Fitting an antibody Fv to the molybdopterin synthase sulfur carrier subunit

A protein surface that mixes greasy side chains with polar and charged ones poses an awkward problem: a binder has to cover the nonpolar parts while compensating any polar group it takes out of water. The surface here belongs to the bacterial molybdopterin synthase sulfur carrier subunit. All the structures and binding effects below are computed, and none is measured.

Target sequence: MNRTKILFFATLRHQAGVRSTEMDLPEGTTVHQLKQLLIERFPGLDWQVMDHCLASVNQEYCDDETPIPTGAEVAFFPPVSGGSPTIL

Starting Fv: VH: QVQLVQSGAEVRKPGASVKVSCKASGDGSGAYIDSWVRQAPGQGLEWMGGILLGADFTNYAQAFQGRVTITANESTSTAYMELSSLRSEDTAIYYCARSNLQYRASDYWGAGTLVTVSS VL: DIQMTQSPSTLSASIGDRVTITCRASEGVSDSLAWYQQKPGKAPKLLIYKASTLESGAPSRFSGSGSGTDFTLTISSLQPDDFATYYCQQGKSINETFGGGTKLEIK

The predicted pose of the binder on its target:
């Protein structure tokens, strides 16, 4: 088991209801698999949000296929609109 | 689209602190990092740190850890950078920029704020 | 922090020349690399992001290439407006470090 620290940022904190959590993950768990576990644990998160959010592992941005190393810190950021002039 | 308007030039003595503001207007949605970058006279760009919208996440370059504090007020669309224990080598132009998380690049920049540290 | 090394630090060239500037990262940054142009007294301006994507409004004579650790900015035919300082920046790490810059001067 791999004790992993998970951080939520911006609107994801509100949706998750916490700033951070810790989870014991099976060795070789990917970011994709972690997103699936987080949806089950935090009812305010859903797949539409998590599928499009940005992730980092140990302060480096990564894709969903990235394996989570032992003792890692994983952070999640909400989806990016790419500088659109959209009103909030 | 987004304009970043920075506060005016500052003069400080060594040992003091300075706080520079960066107000965004014209709106961009999504997640941005309000980044701070400085440039000493005749020198290159030096990333200092950044804050994700909503003041939830800050990160600082190692060289500035312990001296820089970056904050934001989402209701006024304003970010702040405070640099303490100023030295003469802190004389520089301080830029705010928005780092676009999708592009992984800063597509909007303020005009810069000159901070002069002199006896 | 990921260290970014630009070369050359200064480059002299003539109008019409093909110019190449390089940037090397201390560890892999995949395609998370941007190039900026800065003129004296002005803020930097984004030219290229994701290593090779030209920013809207940037002249087509600019191109970027590379991935991982080695990146190149090319100006195919140098124009008077291109005399400036150029910076690379990695965006792989949350600590978004810059290269030392390349000053492009008229010969």
């Amino acid at each position: 088991m791999n004790r992993t620290k998970i951080l939520f940022f911006a609107t994801l904190r509100h949706q998750a209801g916490v700033r951070s959590t810790e989870m014991d993950l099976p060795e070789g768990t990917t970011v994709h698999q972690l997103k699936q576990l987080l949806i089950e644990r935090f009812p305010g998160l859903d797949w539409q949000v998590m599928d499009h959010c940005l992730a980092s592992v140990n302060q480096e941005y990564c894709d969903d296929e990235t394996p989570i190393p032992t003792g890692a810190e994983v952070a999640f950021f909400p989806p990016v609109s790419g500088g659109s002039p959209t009103i909030l | 689209q987004v304009q970043l308007v920075q506060s005016g030039a500052e003069v400080r003595k060594p040992g003091a602190s300075v706080k520079v503001s960066c107000k965004a207007s014209g709106d961009g949605s999504g997640a941005y990092i309000d980044s701070w970058v400085r440039q000493a006279p005749g020198q290159g760009l030096e990333w200092m740190g950044g804050i994700l919208l909503g003041a939830d996440f800050t990160n600082y370059a190692q060289a500035f850890q312990g001296r820089v504090t970056i904050t934001a007020n989402e209701s006024t669309s304003t970010a702040y950078m405070e640099l303490s224990s100023l030295r003469s080598e802190d004389t520089a132009i301080y830029y705010c920029a928005r780092s676009n998380l999708q592009y992984r690049a800063s597509d909007y920049w303020g005009a810069g704020t000159l901070v002069t540290v002199s006896s | 922090d990921i260290q970014m090394t630009q070369s050359p630090s200064t480059l002299s060239a003539s109008i019409g020349d093909r110019v190449t500037i390089t940037c090397r990262a201390s560890e892999g940054v995949s395609d998370s690399l941007a190039w900026y142009q800065q003129k004296p007294g002005k803020a930097p301006k984004l030219l290229i992001y994701k290593a090779s994507t030209l920013e809207s409004g940037a002249p087509s004579r600019f191109s970027g290439s590379g991935s991982g650790t080695d990146f190149t900015l090319t100006i195919s035919s140098l124009q008077p407006d291109d005399f400036a300082t150029y910076y690379c920046q990695q965006g792989k790490s949350i600590n978004e470090t810059f290269g030392g810059g390349t000053k492009l001067e008229i010969k």

Numbering runs sequentially along each chain, with no antibody scheme. Binder residues carry VH or VL, and all others belong to the target. Each step is compared with the parent, meaning the best design so far. The starting Fv has no reliably predicted position on the target.

Step 1. The mutant is VH G54D, in CDR-H2, and its predicted classification is affinity-neutral. The model cannot place the Fv with confidence before or after, so there are no dependable contacts by which to judge the new carboxylate. The parent is unchanged.

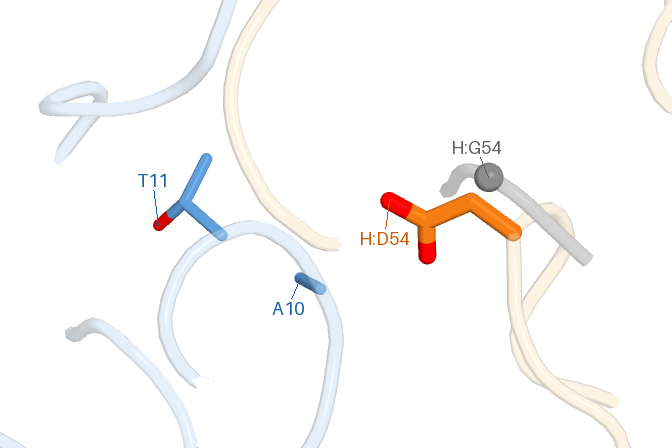
VH G54D near target A10 and T11, with the old residue in gray, the new one in orange and the target residues in blue. Each close-up shows one of several predicted models, with close polar atoms joined by dashes; a bond that most other predictions lack is treated as absent in the text.

Step 2. The VH L52F mutant is predicted to bind about as well as the parent. This CDR-H2 position goes from having no trustworthy placement to resting against target F77 and V80. A phenyl ring is a reasonable partner for those nonpolar residues, but alone it brings no clear gain and is not kept.

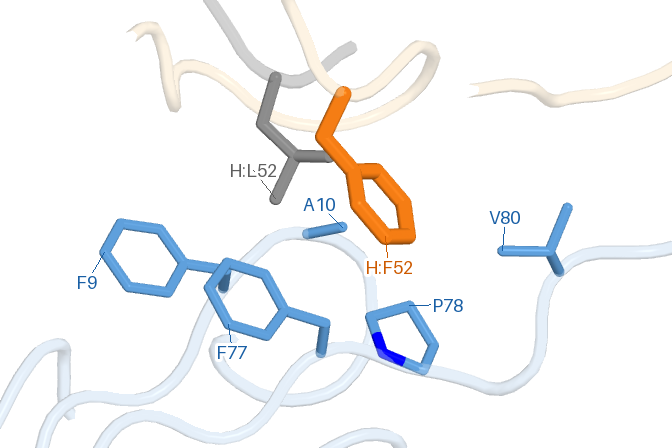
VH L52F with target F9, A10, F77, P78 and V80.

Step 3. The computed outcome of VH D56E, also in CDR-H2, is no real change in binding. Glutamate offers the same charge with one more methylene of reach, and the docking is uncertain with either residue. Aspartate stays.

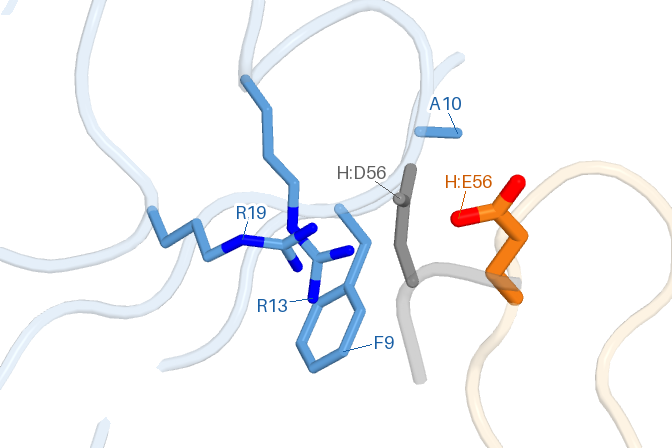
VH D56E with target F9, A10, R13 and R19.

Step 4. A quick pass on VH L52F, VH F57Y and VL I94F together: they seem to help predicted binding a great deal. The Fv now has a defined pose. In CDR-H2, VH F52 lies against target F77, while VH Y57 meets F9 and hydrogen-bonds to Q59. In CDR-L3, VL F94 nestles among target S56, Q59, Y61 and F77, and its backbone pairs with that of Q59. VH L52F was neutral alone, so the gain probably needs at least one of the other replacements, but this step cannot divide the credit. All three go into the new parent.

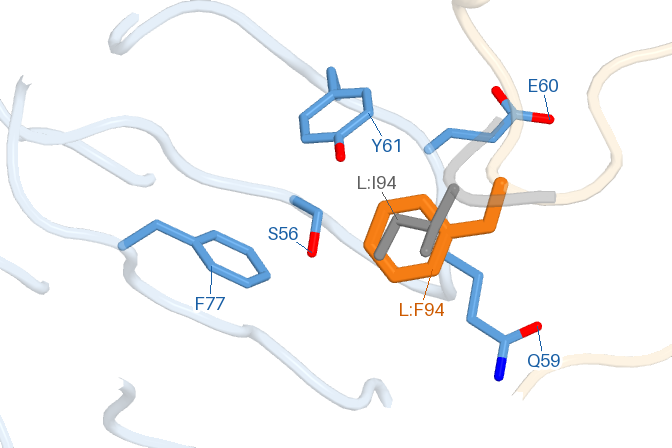
VL I94F with target S56, Q59, E60, Y61 and F77.

Step 5. The mutant combines VH S29I, G30D and G54I, and is classed as affinity-neutral by prediction. In CDR-H1, VH residue 29 gives up faint contact with target T86 and I87, and VH residue 30 trades a backbone hydrogen bond with I87 for a brush against S81. VH I54 leans on target A10, where glycine only grazed R13. The pose moves, and losses and gains may cancel. None of the three is kept.

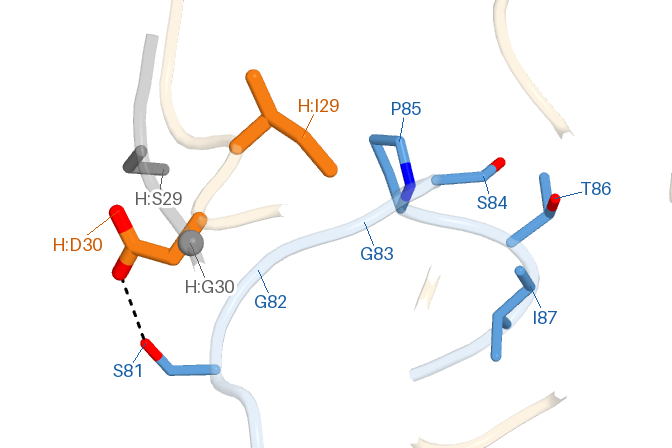
VH G30D and S29I beside the target stretch from S81 to I87.

Step 6. The mutant carrying VH Y57F, VH Q102I and VL F94V is expected to bind far less avidly than the parent. In the parent, VH Y57 and VL F94 both hydrogen-bond to target Q59 and contact its aromatic neighbors, and VH Q102 in CDR-H3 rests on L54 and V80. The variant no longer docks convincingly. Losing a hydroxyl and a ring could account for that, though the three replacements cannot be separated here. The parent stands.

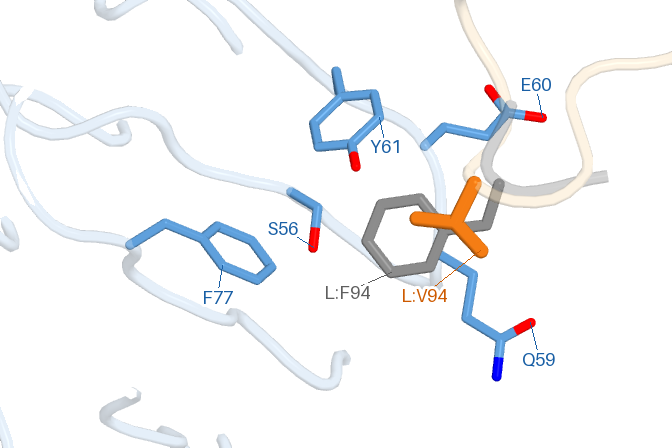
VL F94V with target S56, Q59, E60, Y61 and F77.

Step 7. The modelled outcome of VH L53F, VH Y57F and VL F94N is a large loss of binding. Again no reliable pose remains. VH L53 had only marginal contact with target L88, so suspicion falls on VH 57 and VL 94, the positions shared with step 6, although the added bulk at VH 53 could also matter. The set is discarded.

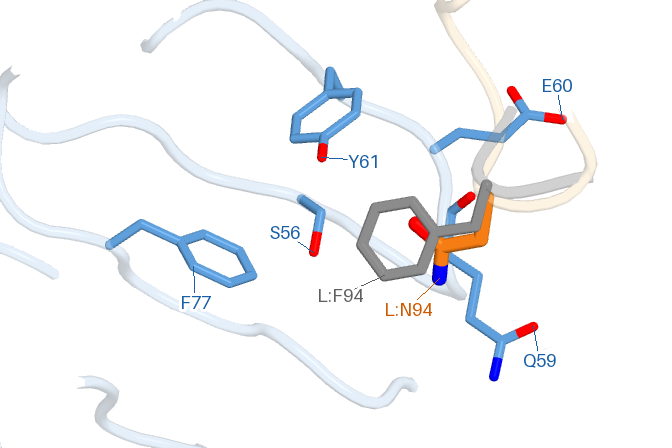
VL F94N, laid onto the parent's pose, with target S56, Q59, E60, Y61 and F77.

Step 8. A quick look at VH G28M: it seems binding-neutral in the model. The CDR-H1 glycine just skims target I87, and methionine finds no lasting partner. A larger hydrophobic side chain presumably earns nothing without a surface to settle on, and glycine stays.

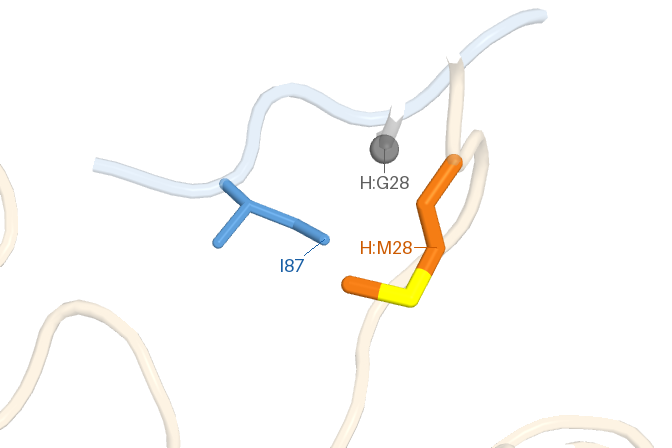
VH G28M with target I87.

Step 9. The mutant is VH G54D, now on the step 4 parent, and its predicted classification is affinity-enhancing. Where glycine hardly reached target R13, aspartate forms a salt bridge with this helix residue and fits against both it and A10. VH F52 also picks up target F9. The same replacement did nothing in step 1, which suggests that the charge pair pays off only once other contacts hold the loop in place. It is carried forward.

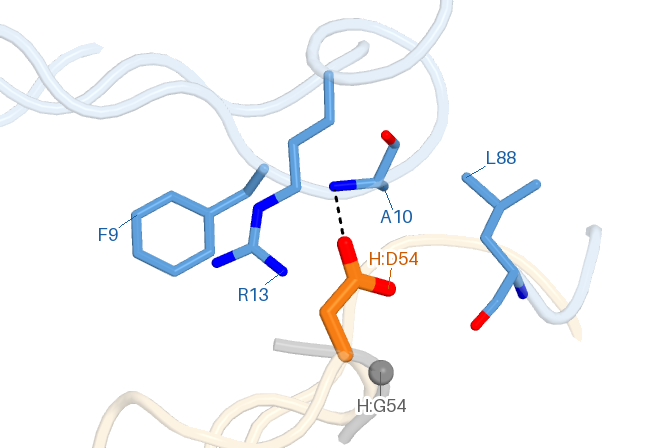
VH G54D with target F9, A10, R13 and L88.

Step 10. The VL G91Q mutant should, by prediction, bind more avidly than the parent. The local contacts do not explain why, since glycine and glutamine at this CDR-L3 position both make only glancing contact with target Y61. Elsewhere, VH D54 gains a backbone hydrogen bond to R13, so the effect may be indirect. This variant becomes the parent.

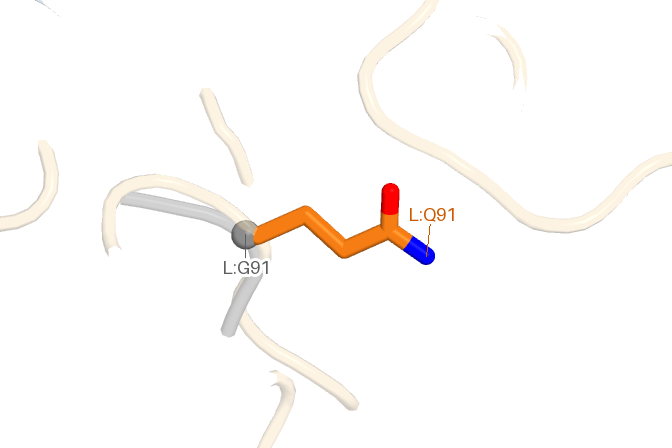
VL G91Q, with no target residue near enough to be drawn.

Step 11. The predicted outcome of VL F94L is a large loss of binding. Leucine keeps the backbone hydrogen bond with target Q59 and still contacts Q59 and Y61, but misses S56 and F77. As the pose shifts, VH A55 leaves target F9 and VH D54 loses its backbone bond to R13. New salt bridges from VH D56 to R13 and R19 do not make up the difference. Hydrophobicity alone seems insufficient without the ring's size and flat shape, and phenylalanine stays.

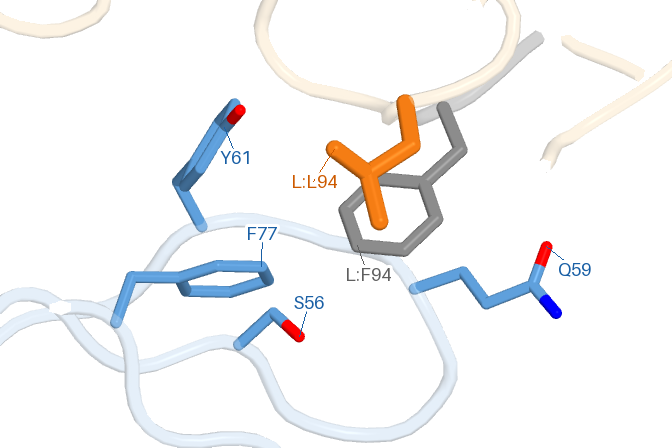
VL F94L with target S56, Q59, Y61 and F77.

Step 12. A quick pass on VL K92A, in CDR-L3: it seems to hurt computed binding. Alanine preserves the backbone pairing with target Y61 but cannot supply lysine's additional hydrogen bond to the Y61 backbone. The Fv moves, and VH N59 loses its hydrogen bond to target Q59. The lysine side chain probably helps fasten this edge of the interface, and it is retained.

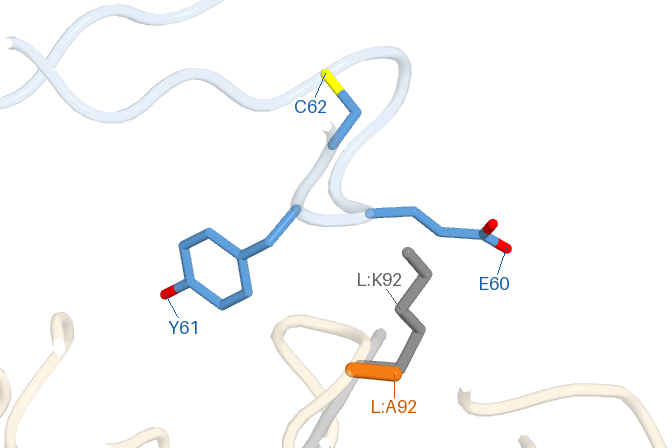
VL K92A with target E60, Y61 and C62.

Step 13. The mutant is VH Q102F, and the prediction classes it as affinity-neutral. Glutamine already lies against target V80, and phenylalanine extends the contact to P79. The extra nonpolar contact apparently adds little at this spot, so the parent keeps glutamine.

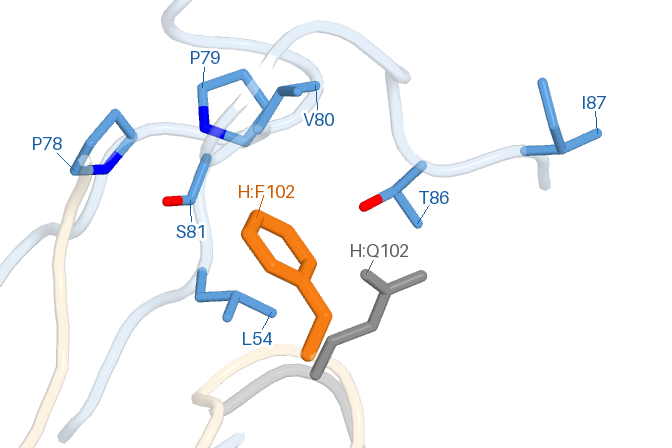
VH Q102F with target residues including L54, P78, P79, V80 and S81.

Step 14. The VL F94V mutant is expected to bind far less avidly than the parent. Like leucine, valine holds on to target Q59 and Y61, backbone bond included, while losing S56 and F77. The pose shifts with the same gains and losses in CDR-H2 as in step 11, and the hydrogen bond from VH Y57 to Q59 goes too. This strengthens the inference that the ring helps seat the whole Fv. The replacement is dropped.

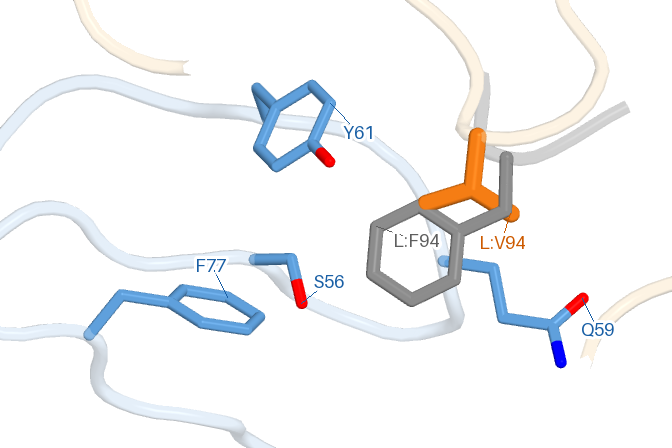
VL F94V with target S56, Q59, Y61 and F77.

Step 15. The computed outcome of VH Y57F alone is a large loss of binding. In this parent, the tyrosine covers target L7 and F9 and hydrogen-bonds to Q59 and E73, whereas phenylalanine retains only F9. The pose changes, separating VH F52 from F9 and breaking the bond between VH N59 and target Q59. Only a hydroxyl has been removed, so its hydrogen bonds likely anchor the ring and the surrounding loop. Tyrosine stays.

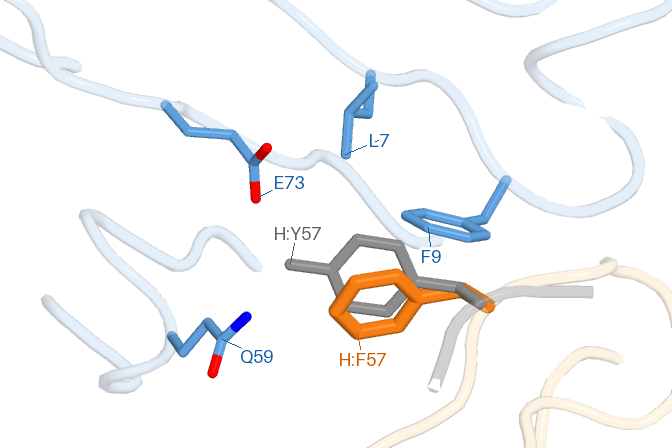
VH Y57F with target L7, F9, Q59 and E73.

Step 16. A quick look at VH N59Y, in CDR-H2: it seems to help predicted binding. Asparagine hydrogen-bonds to target Q59, while tyrosine packs against it. The pose adjusts, at the cost of the VH Y57 bond to Q59 and the VH D54 backbone bond to R13. A broad ring against the glutamine may outweigh those bonds, though the contacts alone do not establish that. The replacement is kept.

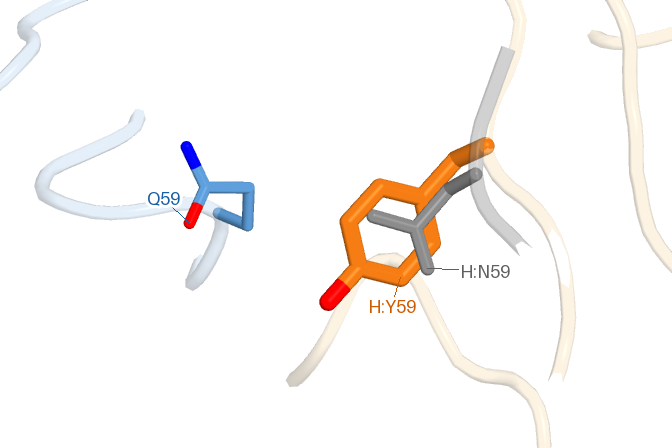
VH N59Y with target Q59.

The best design overall is the one from step 16, carrying VH L52F, G54D, F57Y and N59Y with VL G91Q and I94F. It is predicted to bind far better than the starting Fv, through a confidently modelled interface.

Final Fv: VH: QVQLVQSGAEVRKPGASVKVSCKASGDGSGAYIDSWVRQAPGQGLEWMGGIFLDADYTYYAQAFQGRVTITANESTSTAYMELSSLRSEDTAIYYCARSNLQYRASDYWGAGTLVTVSS VL: DIQMTQSPSTLSASIGDRVTITCRASEGVSDSLAWYQQKPGKAPKLLIYKASTLESGAPSRFSGSGSGTDFTLTISSLQPDDFATYYCQQQKSFNETFGGGTKLEIK

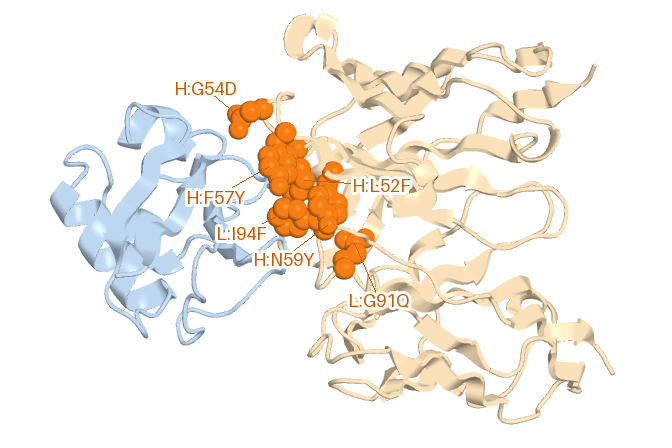
The whole final complex, with the target in pale blue, the Fv in pale orange and the side chains that differ from the start as orange spheres.

For this target, the predictions favor aromatic packing supported by well-placed polar groups. The strongest preferences are phenylalanine at VL 94, against target S56, Q59 and Y61, and tyrosine at VH 57, with its ring on L7 and F9 and its hydroxyl reaching E73. They also favor aspartate at VH 54 opposite R13, lysine at VL 92 along the Y61 backbone, tyrosine at VH 59 against Q59 and, for unclear reasons, glutamine at VL 91. In the final model, VH F52 covers F9 and F77, VH L101 meets Y61 and F77, and VH D56 pairs with R13 and R19, though no step demonstrates their separate benefit.

The predictions argue against putting a smaller aliphatic residue at VL 94, removing the hydroxyl at VH 57 or trimming VL 92 to alanine. They show no clear reward for the bulkier residues tried in CDR-H1 or for phenylalanine at VH 102, and they favor keeping the central rings seated over collecting extra salt bridges.